Biochemist: The target is a phosphotyrosine protein phosphatase I domain-containing protein from Lewinellaceae.

Target sequence: MKKILILCHYNTARSQMAEGYLKFFAGNLALVHSAGVENKNLHPLAFEIMDEDNIDIKEQHPKLATKLLKNKYDYLITFGQDIPSALLKQVRAKKHLHLDVDDPTLSTLDMEESFRNVRETIKKFILKFIGQELMDPVTT

Starting binder: HKREVSPEELGEIYAAIRYMLARWPNMSQEEKEKSADELLEAFEFKVLEGVIKQIIKHEEDPKNIEHLKEILELVEKKAQ

A model of the two together, with the target as the first chain:
């Protein structure tokens, strides 16, 4: 079982979507936590957009990264460019993976479309992560 | 003739099986048959078999193990 921390700035959308996918797909392969630099409420569109893909994140809640620094992780996954390097240096992880994806809560035009696009980007990243890092190779 | 399955394909198959597993208790036999046909249209049986067996190996819930074995058996039957 791999210990995974998922981190973004607010922990209200991107990292919550990633936590939802990783928990659902990885099952017993991973113990998953997500956190943020700042603490806000779970964004309602994050719940709605994940529900459209049949992933229920209703019981997930935002957490502050500073409360999770005592743990050791196998993987740190980060989203976006707005995480302080000083915080990243305090996270004890064997491997750090990063996806540069914008915060959809800051979209000024079509926020639902922005959430769906970010959701799909994160989904593809998480599925590749599972296949690459959590599964044994398969040959035919 | 052997090929190594890419991480992207492994992840896609893994997700497809997890979605199917979640739905399995509420699916009719017709829906189960259609879903198995769709898996075989998208992926080779030997790859599906390999992935399903890995999921079973790590699964702890007896109901899920039973359902995964039912999925594997159905896919195996249709691949023949």
């Amino acid at each position: 079982m791999k210990k995974i921390l998922i981190l973004c700035h607010y922990n209200t959308a991107r990292s919550q979507m990633a936590e939802g996918y990783l928990k659902f797909f990885a099952g017993n392969l991973a113990l998953v936590h997500s956190a943020g630099v700042e603490n806000k409420n779970l964004h309602p569109l994050a719940f709605e957009i994940m529900d459209e893909d049949n992933i229920d994140i209703k019981e997930q809640h935002p957490k502050l990264a500073t409360k999770l620094l005592k743990n050791k992780y196998d993987y740190l996954i980060t989203f976006g460019q707005d995480i302080p390097s000083a915080l990243l240096k305090q996270v004890r992880a064997k491997k750090h993976l990063h996806l540069d994806v914008d915060d959809p809560t800051l979209s000024t035009l079509d926020m639902e479309e922005s959430f769906r696009n970010v959701r799909e980007t994160i989904k593809k990243f998480i599925l590749k992560f599972i296949g690459q890092e959590l599964m044994d190779p398969v040959t035919t | 003739h052997k090929r190594e399955v890419s991480p992207e394909e492994l992840g896609e198959i893994y997700a497809a099986i997890r979605y199917m597993l979640a739905r399995w208790p509420n699916m009719s036999q017709e829906e189960k048959e259609k879903s198995a046909d769709e898996l075989l249209e998208a992926f080779e049986f030997k790859v599906l078999e390999g992935v399903i067996k890995q999921i079973i190996k790590h699964e702890e819930d007896p109901k899920n193990i039973e359902h995964l074995k039912e999925i594997l058996e159905l896919v195996e039957k249709k691949a023949q």

Structural biologist: Every structure and every effect on binding here is a computed prediction, not a measurement.

Biochemist: The binder's Q54, in helix 3, rests against the target's D136 and hydrogen-bonds to its backbone. What is your verdict on Q54K?

Structural biologist: Very unfavourable; predicted binding falls sharply. Lysine gains a salt bridge to D136 and contact with the target's M135, but loses the backbone bond. That bond may matter more than an exposed charge pair.

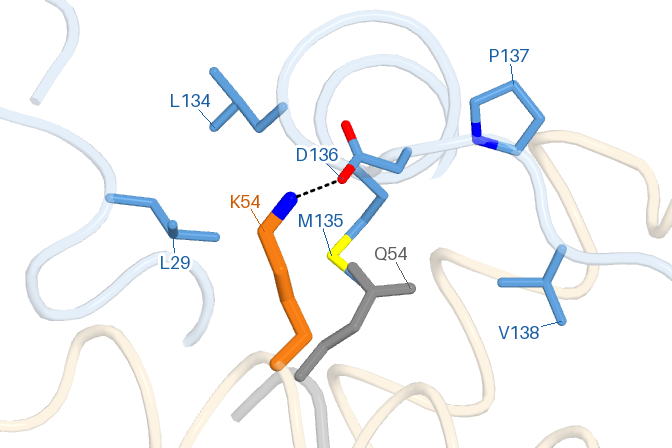
Q54K near D136 and M135, with the old side chain gray, the new one orange and target residues blue. In every panel, a dashed line is a polar contact in that particular model; a bond that most other predictions lack is treated as absent in the text.

Biochemist: Our V5 pairs backbones with the target's V138. Our Y19 lies against its F24 and F25 and hydrogen-bonds to its D53 and K123. Is V5F/Y19F worth it?

Structural biologist: Probably not; a large loss is predicted. The backbone pairing and aromatic contacts survive, but F19 lacks the hydroxyl for those hydrogen bonds. That could be the cost, though V5F changes alongside it.

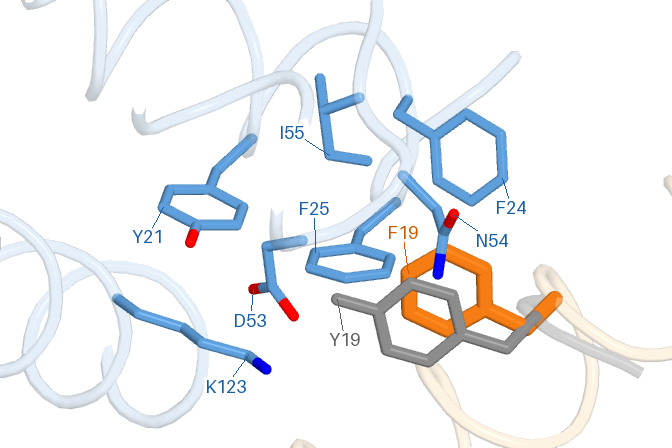
Y19F among the target's F24, F25, D53 and K123.

Biochemist: Take those two positions plus our G11, which grazes the target's L127 and G131. Does V5Y/G11L/Y19N improve recognition?

Structural biologist: No, predicted recognition is far worse, with no reliable placement of the binder. Leucine may crowd the target's helix, but no swap can be singled out.

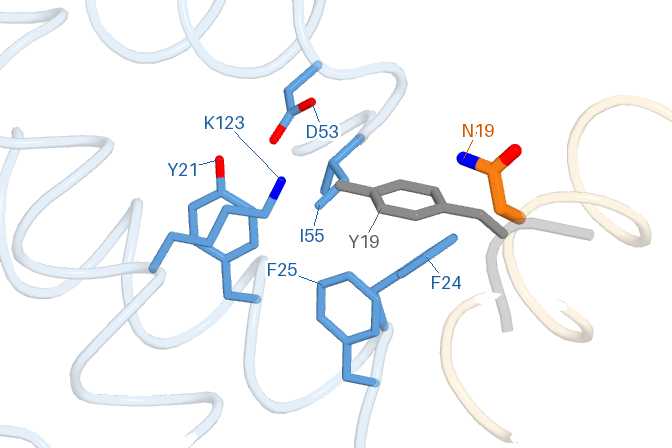
Y19N with the target's F24, F25 and D53.

Biochemist: Our A22, in helix 1, touches the target's F24. Is the A22R candidate a weaker or stronger partner?

Structural biologist: Stronger, the prediction says, and it becomes the working design. Arginine keeps F24 and reaches the target's N54, hydrogen-bonding to its backbone. That reach plausibly helps, at least with the present neighbours.

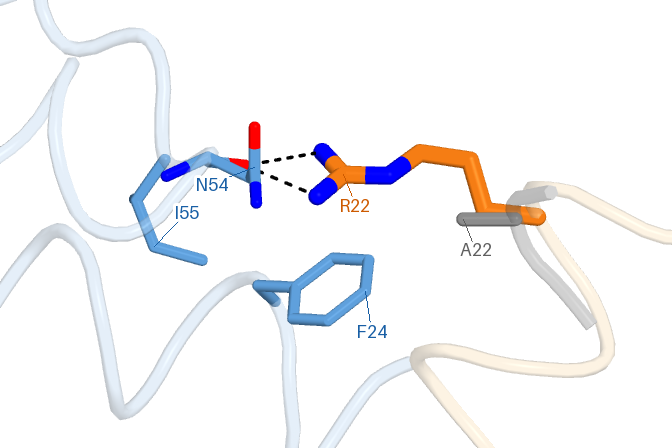
A22R beside the target's F24 and N54.

Biochemist: In helix 1, L10 contacts the target's M135 and V138; Y14 its F25, L29, I130 and M135; and A15 its F25 and L127. Suppose we introduce L10I/Y14K/A15Q?

Structural biologist: Binding would probably weaken greatly. K14 hydrogen-bonds to the target's backbone at F25 and A26, and Q15 to its K123, yet our V51 loses M135. Branching at 10 or polar bulk at 15 may suit this greasy surface poorly.

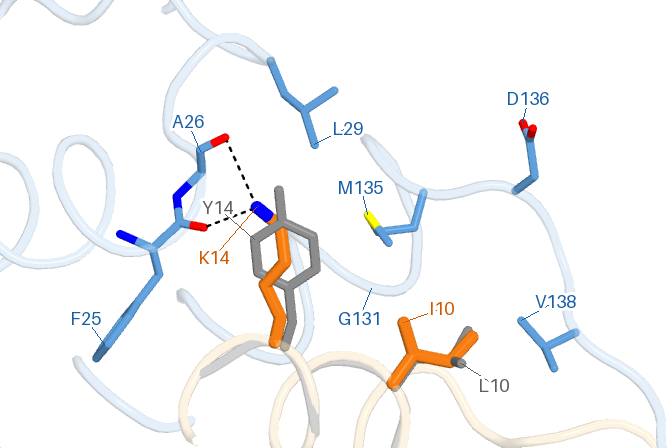
Y14K and L10I near the target's F25, A26, M135 and V138.

Biochemist: Besides L10 on the target's M135 and V138, our K2 touches its T139, and our R18 meets its F24 and F25, bonding to the F24 backbone. Does K2Y/L10F/R18D improve affinity?

Structural biologist: No, predicted affinity drops steeply. D18 forms a salt bridge with the target's K123 but gives up F24. F10 adds the target's G131, while our Y14 loses L29 and I130. Either the shortened side chain or the new ring could be responsible.

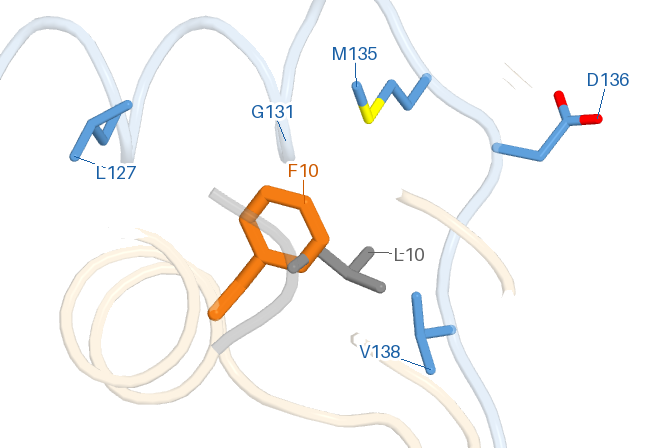
L10F against the target's G131, M135 and V138.

Biochemist: Our R18 and Y19 both lie on the target's F24 and F25, with Y19 also touching its I55 and hydrogen-bonding to its D53. Your verdict on R18K/Y19R?

Structural biologist: Favourable; predicted binding rises, and both swaps are kept. K18 hydrogen-bonds to the target's N28 and F25 backbone. R19 retains both rings and forms a salt bridge with D53, despite the target's positive K123 nearby. Long basic side chains seem suited here, laying their carbon stems on rings while their tips reach polar partners.

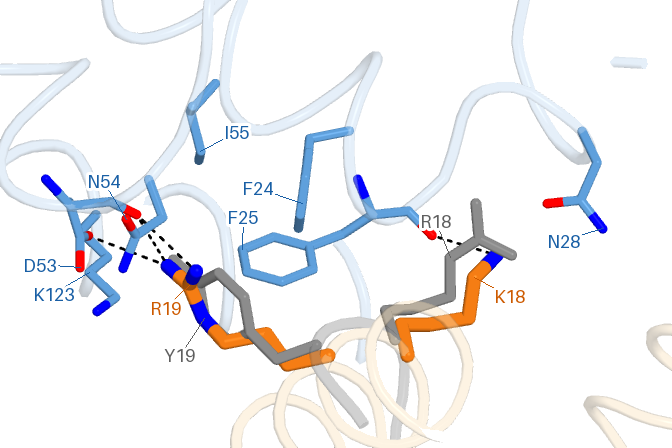
Y19R and R18K around the target's F24, F25, N28 and D53.

Biochemist: Our R22 now rests on the target's F24 and bonds to its backbone. Is R22K worthwhile?

Structural biologist: Not for binding; no change is expected, so arginine stays. Lysine keeps the ring contact without the hydrogen bond, which appears dispensable.

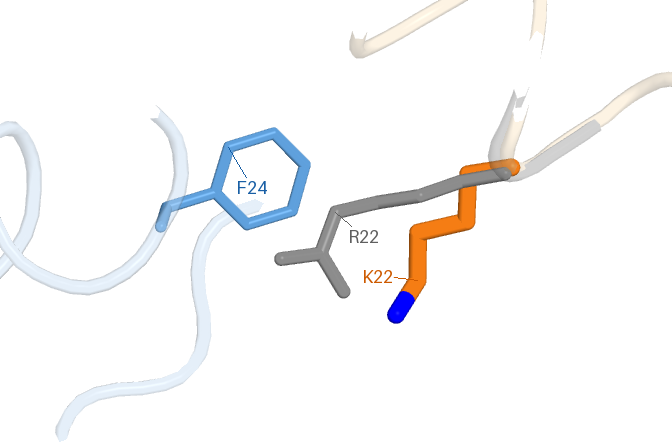
R22K beside the target's F24.

Biochemist: Our P7 touches the target's Q132, K18 engages its F25 and N28, and Q54 bonds to its D136 backbone. Does P7Q/K18A/Q54D improve recognition?

Structural biologist: No, it is predicted to worsen greatly, and no dependable complex emerges. Alanine lacks lysine's reach, and aspartate would face the negative D136, but both explanations are inferences.

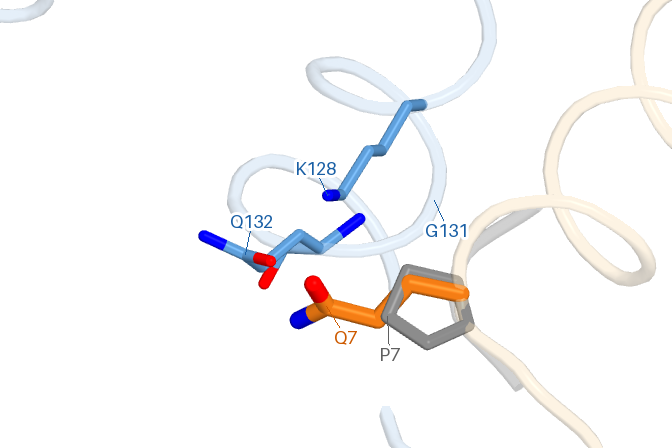
P7Q laid onto the earlier design's pose, near the target's K128, G131 and Q132.

Biochemist: Our G50, in helix 3, only brushes the target's V138, as our loop residue E59 does its N28. Is G50L/E59Q weaker or stronger?

Structural biologist: Weaker, by prediction. L50 settles against V138 and Q59 stays marginal, while our K18 loses its backbone bond and R19 loses F24. Leucine may be bulky enough to shift the binder, though the charge change could also count.

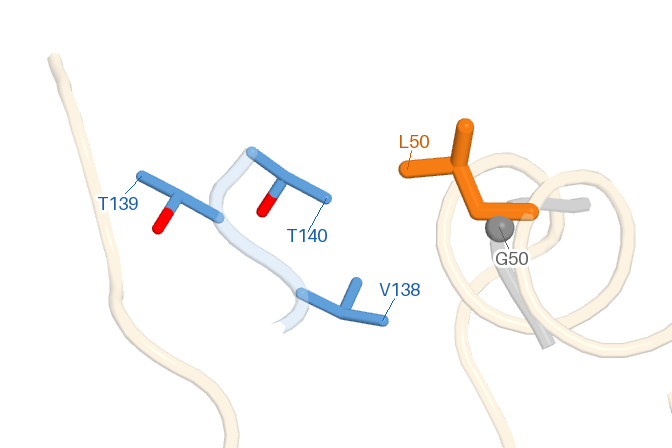
G50L near the target's V138, T139 and T140.

Biochemist: Our Y14 covers the target's F25, L29, I130 and M135 and bonds to the F25 backbone. What would Y14Q do?

Structural biologist: Probably very little to predicted binding, so tyrosine stays. Glutamine keeps only M135 and the backbone bond, suggesting that the ring is unnecessary.

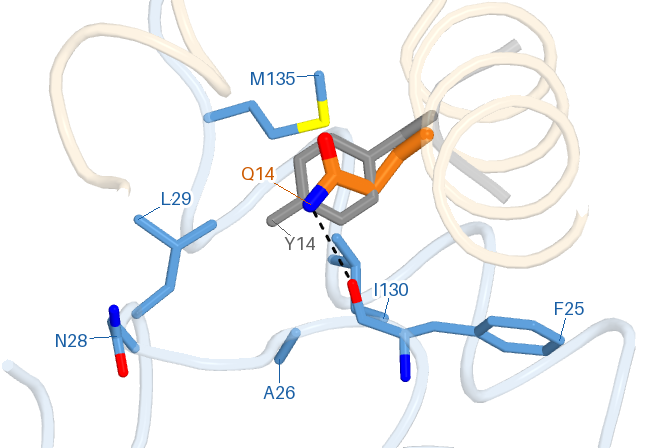
Y14Q among the target's F25, L29, I130 and M135.

Biochemist: Our G11 makes only slight contact with the target's L127 and G131. Does G11A improve affinity?

Structural biologist: No, computed affinity drops heavily. The methyl meets L127, and our K18 loses its bond to the F25 backbone. The helices probably approach too closely for a side chain, which also fits the earlier candidate containing G11L.

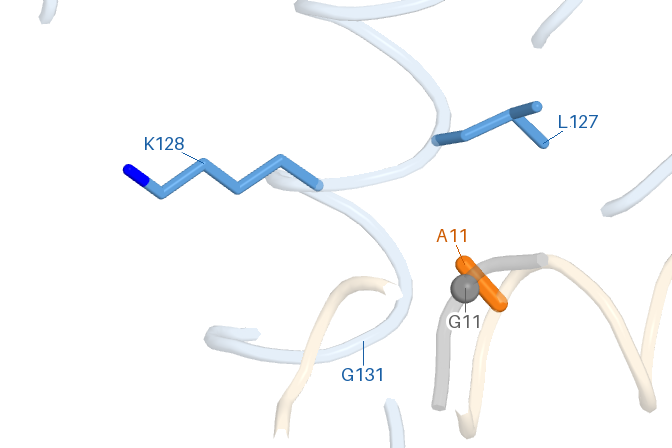
G11A facing the target's L127, K128 and G131.

Biochemist: Our I13 has no lasting target contact, Y14 covers that patch around the target's F25 and M135, and G50 skims its V138. Your verdict on I13T/Y14R/G50A?

Structural biologist: Favourable; predicted binding goes up, and all three enter the working design. R14 bonds to the target's backbone at F25 and A26 while touching L29 and M135. A50 meets V138 with little bulk, and T13 makes no steady contact. Either new interaction may help, but K14 made similar bonds in a much poorer candidate, so they guarantee nothing.

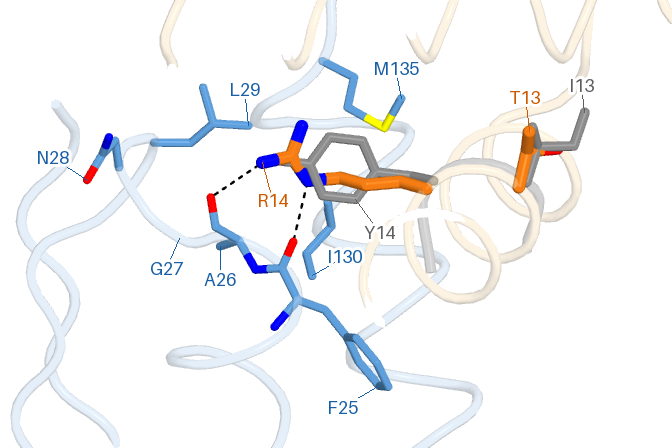
Y14R and I13T, shown with the target's F25, A26, L29 and M135.

Biochemist: Our P7 lies on the target's G131 and Q132, while R22 touches its F24 and bonds to its N54 backbone. Is P7G/R22A worth having?

Structural biologist: Not for binding; no change is expected, and neither swap is kept. Both contacts fade, and our E8 loses its salt bridge to the target's K128. These edges seem forgiving, and R22's earlier advantage may depend on its surroundings.

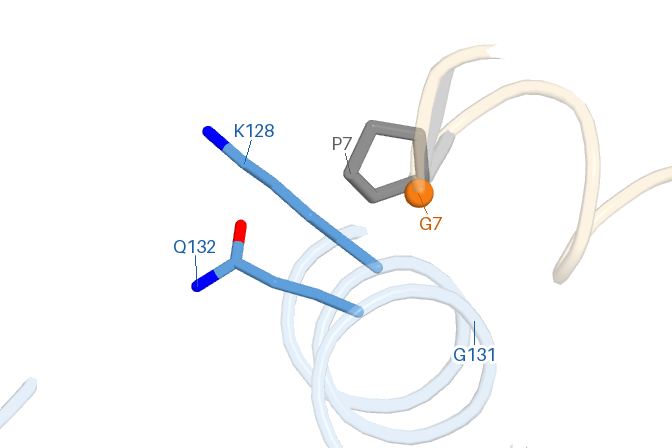
P7G near the target's K128, G131 and Q132.

Biochemist: Our R19 contacts the target's F25 and binds its D53 by a salt bridge and a backbone hydrogen bond. Does R19K improve recognition?

Structural biologist: No; predicted recognition is unaffected, and arginine remains. Lysine reproduces those interactions, so either long positive side chain apparently serves.

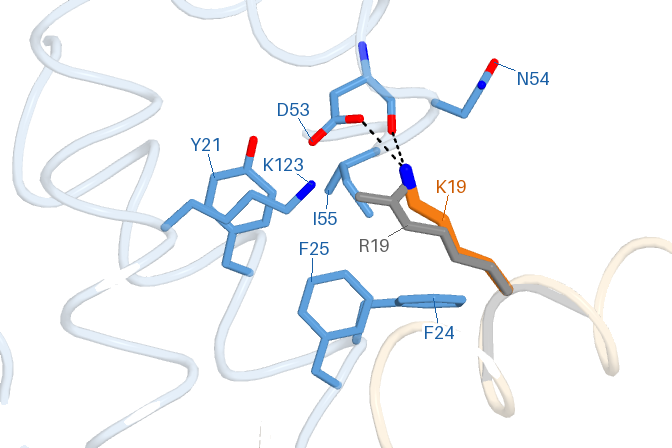
R19K among the target's F25, D53 and K123.

Biochemist: Our L10 sits on the target's M135 and V138, R22 on its F24 and N54, and K57 just reaches its D136. Is L10M/R22E/K57N weaker or stronger?

Structural biologist: Neither, by prediction, so the working design stands. M10 keeps both partners and adds the target's G131, E22 keeps F24, and N57 has no steady partner. Flexible methionine seems to fit, and positive charge at 22 looks optional.

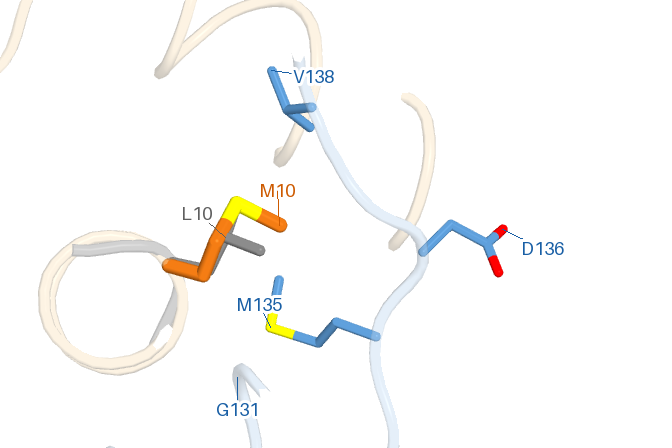
L10M against the target's G131, M135 and V138.

Biochemist: Suppose we introduce P7S, where our proline meets the target's G131 and Q132?

Structural biologist: Little change is predicted, so proline stays. Serine keeps both contacts, suggesting that a small residue suffices.

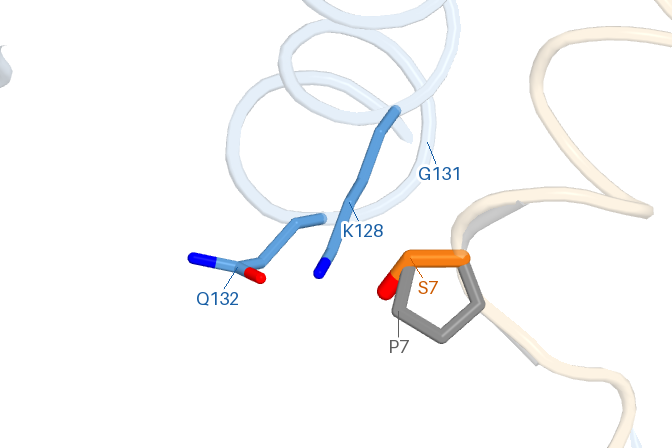
P7S beside the target's G131 and Q132.

Biochemist: Which design is best overall?

Structural biologist: The one carrying I13T/Y14R/R18K/Y19R/A22R/G50A. It is predicted to bind far better than the starting binder, with a confidently modelled interface.

Final binder: HKREVSPEELGETRAAIKRMLRRWPNMSQEEKEKSADELLEAFEFKVLEAVIKQIIKHEEDPKNIEHLKEILELVEKKAQ

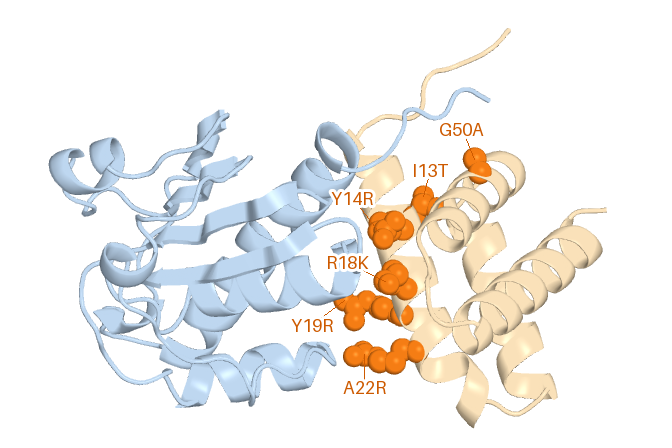
The whole final complex, with the target pale blue, the binder pale orange and side chains that differ from the start as orange spheres.

Biochemist: What does this target want from a binder?

Structural biologist: The predictions favor a close-fitting helix 1, with glycine at 11 facing the target's L127, alanine retained at 15, and leucine or methionine at 10 against its M135 and V138. They favor long basic side chains at 18 and 19 across the target's F24 and F25, with 19 reaching D53. Position 14 accepts tyrosine, glutamine or arginine, each hydrogen-bonding to the target's backbone.

Along the target's tail, the favored design pairs backbones through our R3 and V5, sets a small alanine at 50 against V138, and keeps our Q54 bonded to the D136 backbone. Our positions 7 and 22 are comparatively tolerant.

The clearest things to avoid are a side chain at 11 and lysine at 54. Aromatics at 5 or 10, short residues at 18 and leucine at 50 are also suspect, though they appear only alongside other swaps. A new salt bridge alone is no assurance of better predicted binding.